The target, an mRNA interferase: MCKRGDIYYVDFGEKAGSEQGGVRPALMVSNNKANKHSPVVTVIPLSARVWKKKYLPTHVQIPLKKSSGLNKPSMALAEQVETLDKTRLGERIGEVLDDMVMEQITVALQIQIGAYAEYN

The starting binder, a 117-residue nanobody: QVQLVESGGGLVQPGGSLRLSCAASRSIANVFPVGWYRQAPGKERESVASHYDIGKTLYADSVKGRFTISRDNAKNTVYLQMNSLKPEDTAVYYCTTHKLYAEEQSWGQGTQVTVSS

Computed backbone of the complex, before any changes:
């Protein structure tokens, strides 16, 4: 069963503009009751472009020591959250191992969906 | 466009305290989140504390109960109070915002904290 915090390869295909395309790691962020019972999941693409001069409040750093399966430090792009059919999940490569990172992901998603007035 | 300058580092004995300051070149009154990161030689940069306007403050497990992030909007300054310091806290400390005021925001030079006898 796929679980929140798991990292899978996903083929995001060709994308426009600033969207992250191609085959890349993606972080599972859907809740585990949904992951158990739904044919769809919710994921965030990961980028190897970390610690850049300009980034968004929806970007979250994932250090190598706070995860398994990644071969480079990565950054989650919560503003690019996407729903996928489970059949689009590729190989599971690891997971996020740190509660602070997952809490930062949760807050980044809440920011993206407009849950906080300071971002509206 | 926003410049952040860290200060307050130094050499301190184990068990000691330091207060780091992060001075912003522009008002930070409505800037959230604010945070502190650190990097020890040969290690990845890691998040230490993050503070969000929604009253949520996150700390790394290694510093919980010992470190406190705060801010003084009148002085455009973010603080990190570090108590009960350990040799493992030795690193360069950087402050940052996760919200862009301008097109570009750079990491400053940081402030060195060294905890040793």
């Amino acid at each position: 069963m796929c679980k929140r915090g798991d990292i899978y390869y996903v083929d995001f295909g060709e994308k426009a503009g600033s969207e992250q395309g191609g085959v890349r790691p993606a972080l599972m962020v859907s809740n585990n009751k949904a992951n158990k019972h739904s044919p769809v999941v919710t994921v965030i693409p990961l980028s190897a472009r970390v610690w850049k001069k300009k980034y968004l409040p929806t970007h979250v750093q994932i250090p190598l020591k706070k995860s398994s399966g990644l071969n480079k430090p990565s950054m989650a792009l919560a503003e690019q959250v996407e729903t996928l059919d489970k059949t689009r999940l590729g190989e599971r490569i690891g997971e996020v191992l740190d509660d602070m990172v997952m809490e930062q992901i949760t807050v980044a998603l809440q920011i993206q969906i407009g849950a906080y007035a300071e971002y509206n | 466009q926003v410049q952040l300058v860290e200060s307050g580092g130094g050499l301190v004995q184990p068990g000691g305290s330091l207060r780091l300051s992060c001075a912003a070149s522009r008002s930070i009154a409505n800037v959230f989140p604010v945070g502190w990161y650190r990097q020890a030689p040969g290690k990845e940069r890691e998040s230490v504390a993050s503070h969000y306007d929604i009253g949520k403050t996150l700390y790394a497990d290694s510093v919980k109960g010992r470190f406190t992030i705060s801010r003084d909007n009148a002085k455009n300054t973010v603080y990190l109070q570090m108590n009960s310091l350990k040799p493992e806290d030795t690193a360069v400390y950087y402050c940052t915002t996760h919200k862009l005021y301008a097109e570009e925001q750079s990491w400053g030079q940081g402030t060195q904290v060294t905890v040793s006898s």

The site ran from a target loop carrying Trp51, Lys53, Tyr55 and Pro57, across a helical face formed by Met100, Glu103, Gln104, Val107 and Ile111, to a C-terminal tail bearing Tyr116, Glu118 and Tyr119. The nanobody met it with all three CDR loops and part of its framework. Residues are numbered sequentially along each chain, not by an antibody scheme, and every mutation is in the binder.

All structures and binding outcomes here were computed, not measured. Each variant was built on and compared with the working design, the best one up to that point.

## Variant 1: Pro33Asp/Tyr59Lys

Pro33 in CDR1 grazed the target's Pro57 and Tyr119, while Tyr59 in CDR2 brushed its Met100. Making both charged was predicted to be harmful. The variant had no reliable pose, so its contacts could not be read, but charges may be costly beside such nonpolar neighbours.

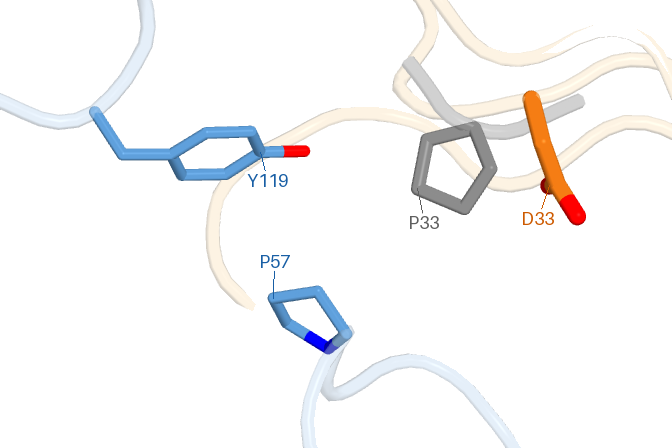
Pro33Asp near the target's Pro57 and Tyr119, with the old side chain gray, the new one orange and target residues blue. Dashes in these pictures mark polar contacts in a single prediction; the description keeps to bonds found in a majority of the models.

## Variant 2: Phe32His/Leu58Gln

Phe32 hydrogen-bonded through its backbone to the target's Tyr119, and Leu58 lay against Met100, Glu103 and Gln104 on the target's helix. The calculation strongly disfavored the pair and gave no dependable pose. Both replacements were more polar, and either could have been responsible.

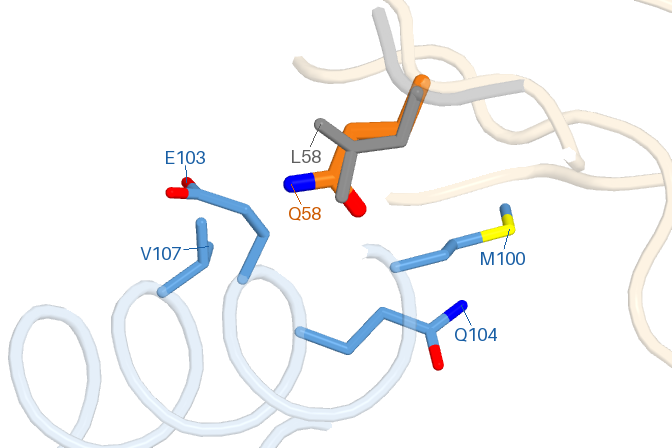
Leu58Gln laid onto the earlier design's pose, with the target's Met100, Glu103, Gln104 and Val107.

## Variant 3: Ile54Met/Tyr59Phe/His98Val

Ile54 in CDR2 rested on the target's Tyr116, Tyr59 skimmed its Met100, and His98 in CDR3 sat against its Tyr55 and Pro57. This variant ranked lower, and its placement was uncertain. All three new side chains were hydrophobic, so greasiness alone was apparently not enough.

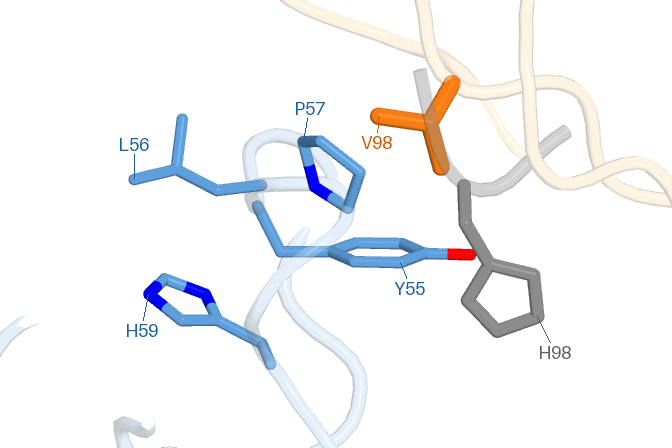
His98Val beside the target's Tyr55, Leu56, Pro57 and His59.

## Variant 4: Ile54Tyr/His98Ile/Gln105Glu

Ile54 and His98, in contact with the target's tail and its Tyr55 loop respectively, were changed along with Gln105, which shared a backbone-to-backbone hydrogen bond with the target's Lys53. The modelled interaction got much weaker. With no trustworthy pose, the loss could not be divided among the mutations.

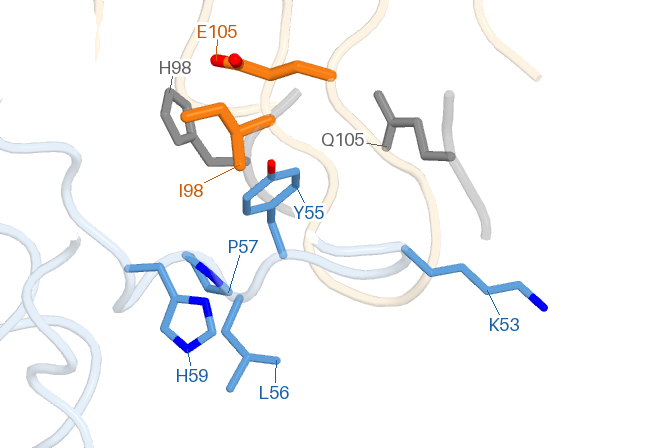
His98Ile and Gln105Glu with the target's Lys53, Tyr55, Pro57 and His59.

## Variant 5: Phe32Lys

Phe32, whose backbone bonded to the target's Tyr119, was replaced alone. Lysine was predicted to be deleterious, and the complex could not be placed with confidence. Lysine can make the same backbone bond, so the side chain probably mattered, perhaps because this spot suits a nonpolar group.

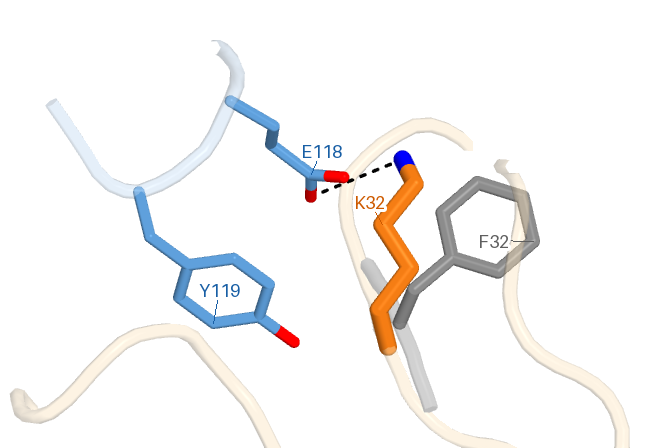
Phe32Lys near the target's Glu118 and Tyr119.

## Variant 6: Leu58Arg

Leu58 nestled against the target's Met100, Glu103 and Gln104. With arginine there, the design ranked far lower and had no credible pose. A salt bridge to Glu103 might seem attractive, but leucine probably served by covering the methionine and the carbon stems of its polar neighbours.

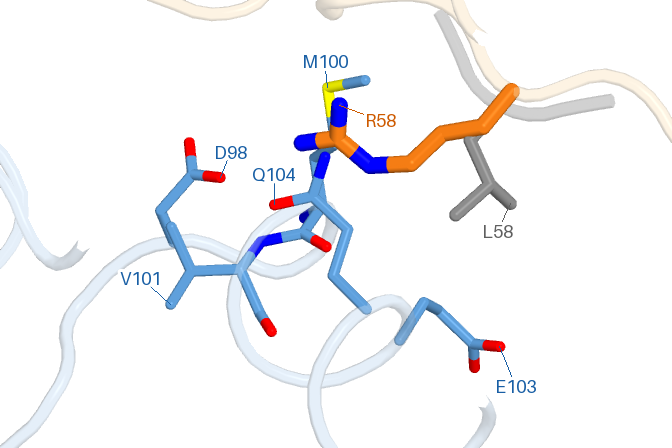
Leu58Arg laid onto the earlier design's pose, near the target's Met100, Glu103 and Gln104.

## Variant 7: Leu58Ser

The same leucine on the target's helix became a small, uncharged serine. This was predicted to be very harmful, and no reliable pose emerged. Excess bulk or charge could not explain this loss, which pointed to leucine's own nonpolar packing as the missing ingredient.

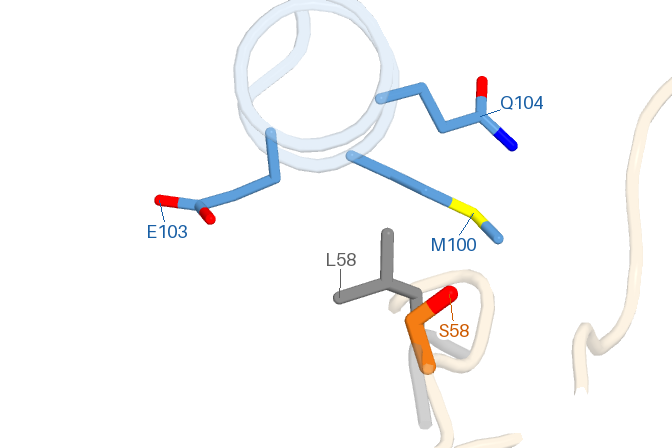
Leu58Ser laid onto the earlier design's pose, facing the target's Met100, Glu103 and Gln104.

## Variant 8: Asp53Asn/Tyr59Gly/Leu100Tyr

Asp53 in CDR2 pressed against the target's Glu118, like charge beside like charge. Tyr59 only brushed the target's Met100, and Leu100 in CDR3 had no consistent partner. The combination was heavily disfavored by the calculation, leaving the pose unresolved. Any relief from removing the charge may have been outweighed by the other changes, such as a glycine loosening the CDR2 strand.

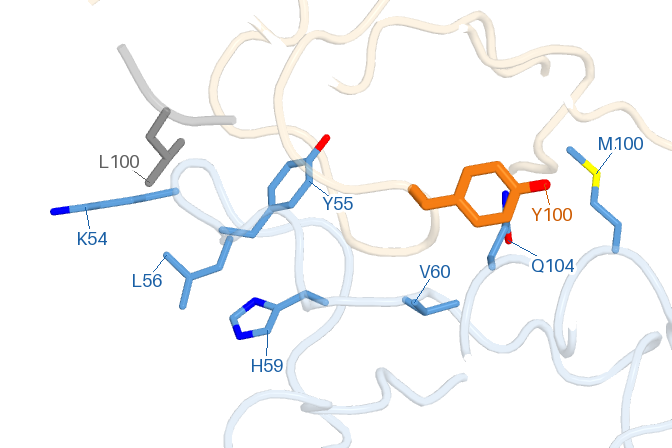
Leu100Tyr laid onto the earlier design's pose, with target residues including Lys54, Tyr55, Leu56 and His59.

## Variant 9: Gln105Glu

Gln105 paired its backbone with that of the target's Lys53. Changed alone to glutamate, it made the modelled interaction weaker and the pose uncertain. An acid might have been expected to suit this lysine-rich loop, and the contacts did not explain the loss.

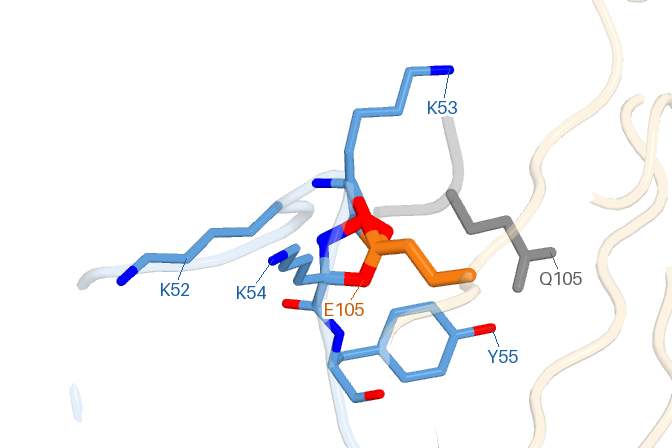
Gln105Glu beside the target's Lys52, Lys53, Lys54 and Tyr55.

## Variant 10: Phe32Val/His98Gly/Lys99Asn

Phe32 made its backbone bond to the target's Tyr119, His98 leaned on the target's Tyr55 and Pro57, and Lys99 had no lasting contact. The calculation favored this variant, which became the working design.

Val32 kept the bond and also packed against Tyr119. Gly98 gave up the histidine's contacts, while Asn99 lightly touched Tyr55, Leu56, Pro57 and Tyr119. Smaller side chains may have let the loops settle against the target, though no single mutation could be credited.

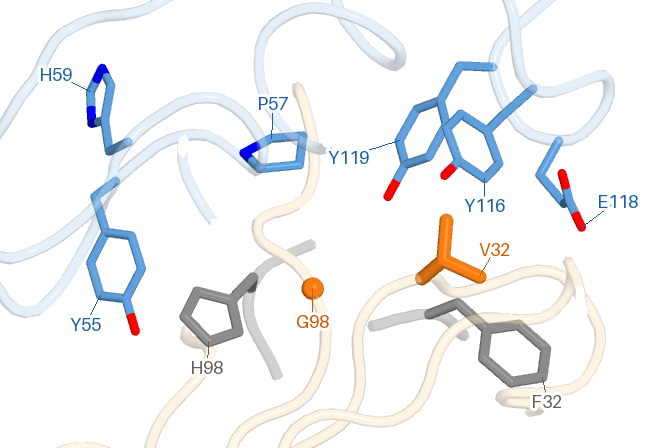
Phe32Val and His98Gly with target residues including Tyr55, Pro57, Tyr116 and Tyr119.

## Variant 11: Val32Phe/Leu58Ala/Gln105Glu

Val32 packed against and bonded to the target's Tyr119, Leu58 covered its patch of helix, and Gln105 now only grazed the target's Lys53 and Lys54. The variant ranked far lower, without a dependable pose. Shrinking Leu58 was a likely contributor, given the serine result, but Gln105Glu had also been disfavored alone.

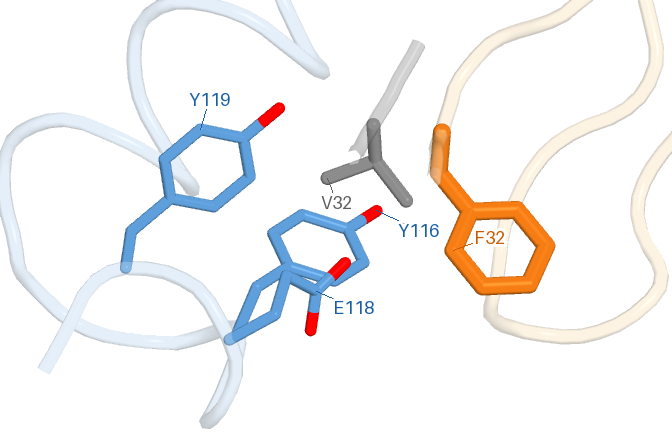
Val32Phe near the target's Tyr116, Glu118 and Tyr119.

## Variant 12: Asp53Ser

Asp53 still sat against the target's negatively charged Glu118. Serine was predicted to be strongly deleterious, and the binder could not be placed reliably. Removing a repulsion should help in principle, so the contacts offered no explanation.

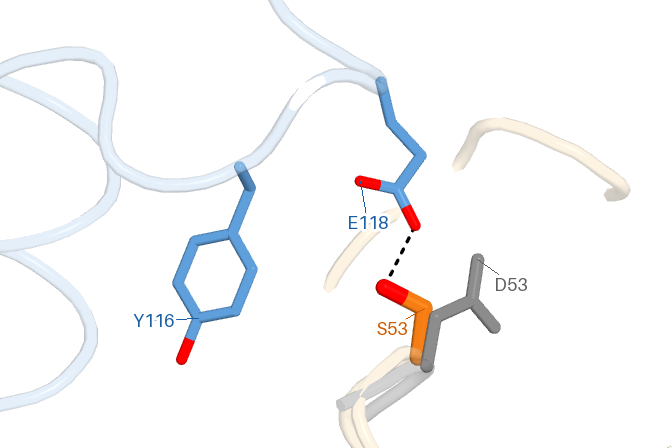
Asp53Ser next to the target's Tyr116 and Glu118.

## Variant 13: Pro33Ile/Ala102Gly

Pro33 made only glancing contact with the target's Ile111 and Tyr119, and Ala102 in CDR3 had no stable partner. The modelled interaction got stronger, and both mutations were carried forward.

Ile33 packed against the target's Pro57, a natural partner for a branched hydrocarbon, and Gly102 brushed Lys54, Tyr55 and Leu56. Contacts with the target's tail also shifted. The binder's Val32 traded Tyr119 for Tyr116, its Tyr52 reached Tyr116 too, and its Asp53 hydrogen-bonded to that tyrosine and was no longer close to Glu118's charge. Either mutation could have driven the gain.

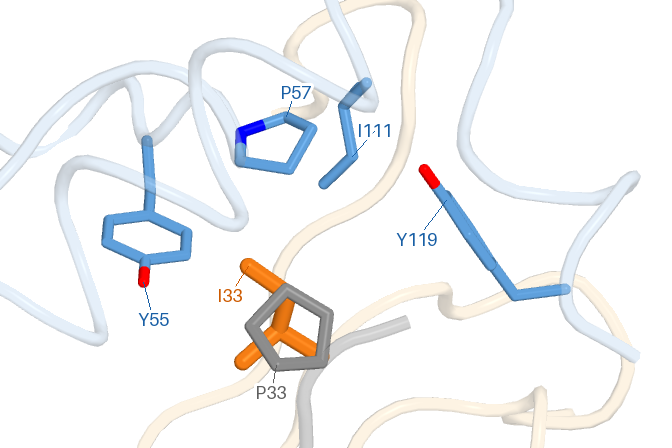
Pro33Ile among the target's Tyr55, Pro57, Ile111 and Tyr119.

## Variant 14: Asp53Ser

Asp53 now lay against the target's Tyr116, hydrogen-bonding to it through backbone and side chain. In this setting serine was predicted to be beneficial, and it joined the working design.

Ser53 bonded to the target's Tyr119 through both backbone and side chain, and the backbone of the binder's Ile54 bonded there too. Val32 returned to Tyr119 and Ile33 gained the target's Tyr55, while Val32 and Tyr52 left Tyr116. The same mutation had been strongly disfavored in variant 12, so a small hydroxyl probably suited the tail only once the changes at 33 and 102 were in place.

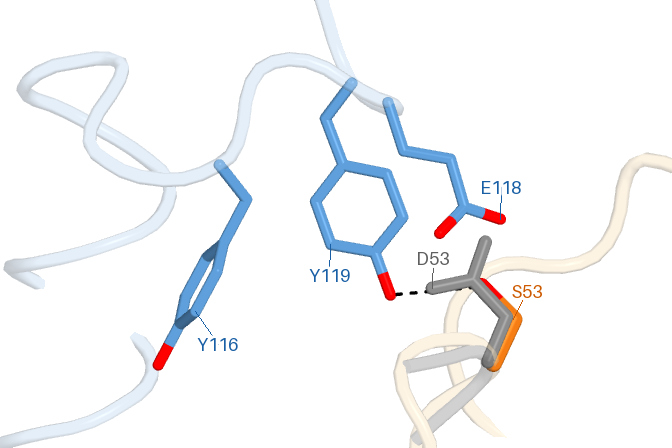
Asp53Ser with the target's Tyr116, Glu118 and Tyr119.

## Variant 15: Ile54Asn/Leu58Pro/Gln105Glu

Ile54 packed against the target's Tyr116, Glu118 and Tyr119, with a backbone bond to the last. Leu58 rested on the helix, and Gln105 again paired with the backbone of the target's Lys53. The predicted harm was large, and no convincing pose was found. Two hydrophobic side chains were lost at once, and proline may also have distorted the strand.

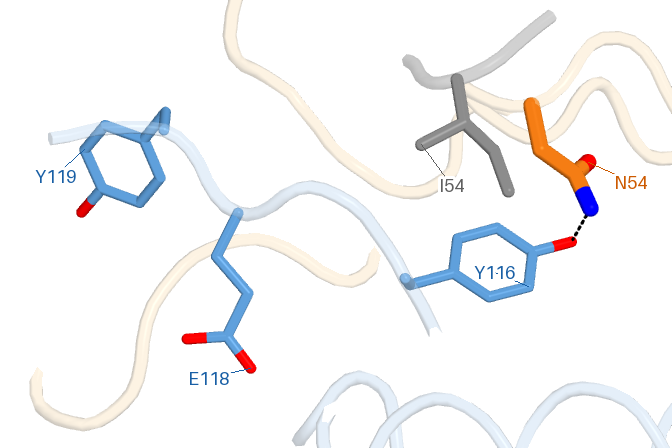
Ile54Asn facing the target's Tyr116, Glu118 and Tyr119.

## Variant 16: Ser53Asn/Ile54Ser/Gly98Arg

Ser53 and Ile54 both hydrogen-bonded to the target's Tyr119, while Gly98 lay in light contact with its Tyr55 and Pro57. The calculation strongly disfavored the trio.

Asn53 packed against the target's Glu118, and Ser54 touched and bonded to Tyr116, but neither held Tyr119. Arg98 lay on Tyr55 and Pro57 and bonded to the backbone of the target's His59. Elsewhere, the binder's Ile33 and Thr96 lost Tyr55, and its Tyr52 swapped Ile111 for Tyr116. The new contacts seemingly could not replace those they displaced.

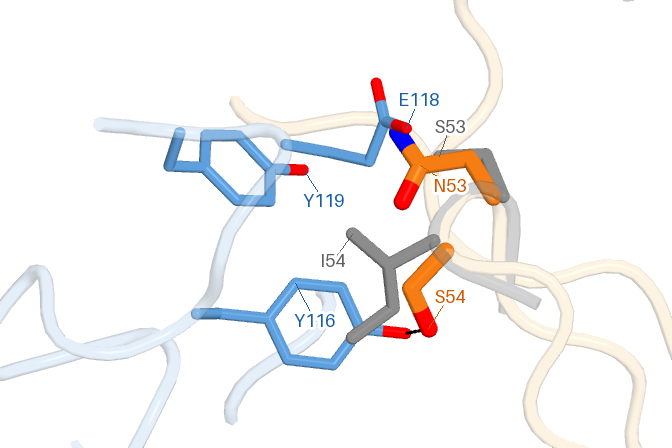
Ser53Asn and Ile54Ser with the target's Tyr116, Glu118 and Tyr119.

## Variant 17: Leu58Lys

Leu58 still covered the target's Met100, Glu103 and Gln104. Lysine made the modelled interaction much weaker and left the pose undetermined. As with arginine, a possible charge pairing with Glu103 appeared to be no substitute for a compact hydrophobic side chain.

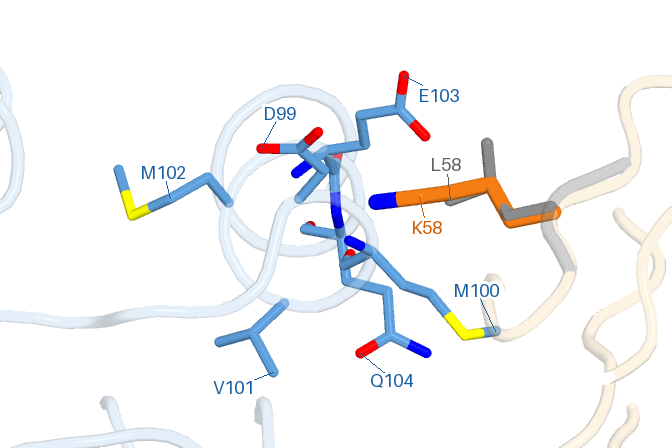
Leu58Lys laid onto the earlier design's pose, near target residues including Asp99, Met100, Glu103 and Gln104.

## What this target wants

The best design overall was variant 14, carrying Phe32Val/Pro33Ile/Asp53Ser/His98Gly/Lys99Asn/Ala102Gly. It ranked far higher than the start, and its interface was predicted with moderate confidence.

The final sequence: QVQLVESGGGLVQPGGSLRLSCAASRSIANVVIVGWYRQAPGKERESVASHYSIGKTLYADSVKGRFTISRDNAKNTVYLQMNSLKPEDTAVYYCTTGNLYGEEQSWGQGTQVTVSS

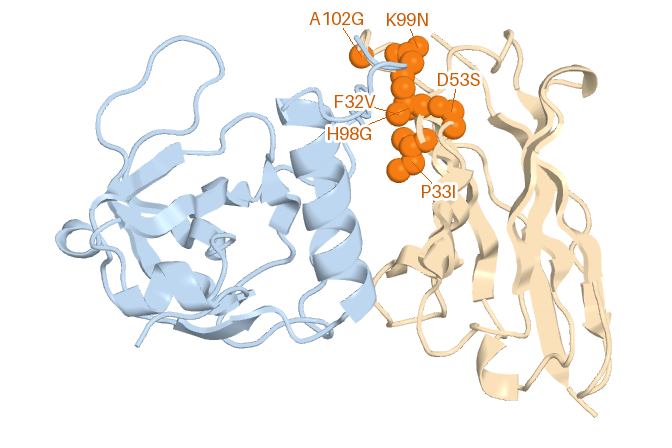
The whole final complex, with the target pale blue, the binder pale orange and side chains that differ from the start as orange spheres.

On the target's helical face, the predictions favored leucine at binder position 58, against Met100, Glu103 and Gln104. Every variant that replaced it ranked far lower, including the single changes to arginine, serine and lysine. Nearby, the binder's Tyr52 covered Val107 and Ile111, and its Ser47 and Ser50 hydrogen-bonded to Gln104.

At the target's tail and around its Tyr55 and Pro57, the predictions favored branched nonpolar residues at binder positions 32, 33 and 54, with Ser53 and the Ile54 backbone bonding to Tyr119. Serine's benefit depended on its surroundings. Glycines at 98 and 102 and asparagine at 99 belonged to favored combinations but were never tested alone.

The binder's framework supplied contacts that no variant probed. Tyr37, Arg45 and Trp107 surrounded the target's Trp51, Glu44 bonded to the backbone of its Leu64 and Lys65, and Glu46 formed a salt bridge with Lys65. The binder's Asp61 lay near the target's Asp99, a possible repulsion left untested.

The predictions argued against adding charge simply because an opposite charge was nearby, as with lysine at 32, lysine or arginine at 58, and glutamate at 105. They favored snug nonpolar packing on the helix and the Tyr55 loop, together with well-placed hydrogen bonds to Tyr119.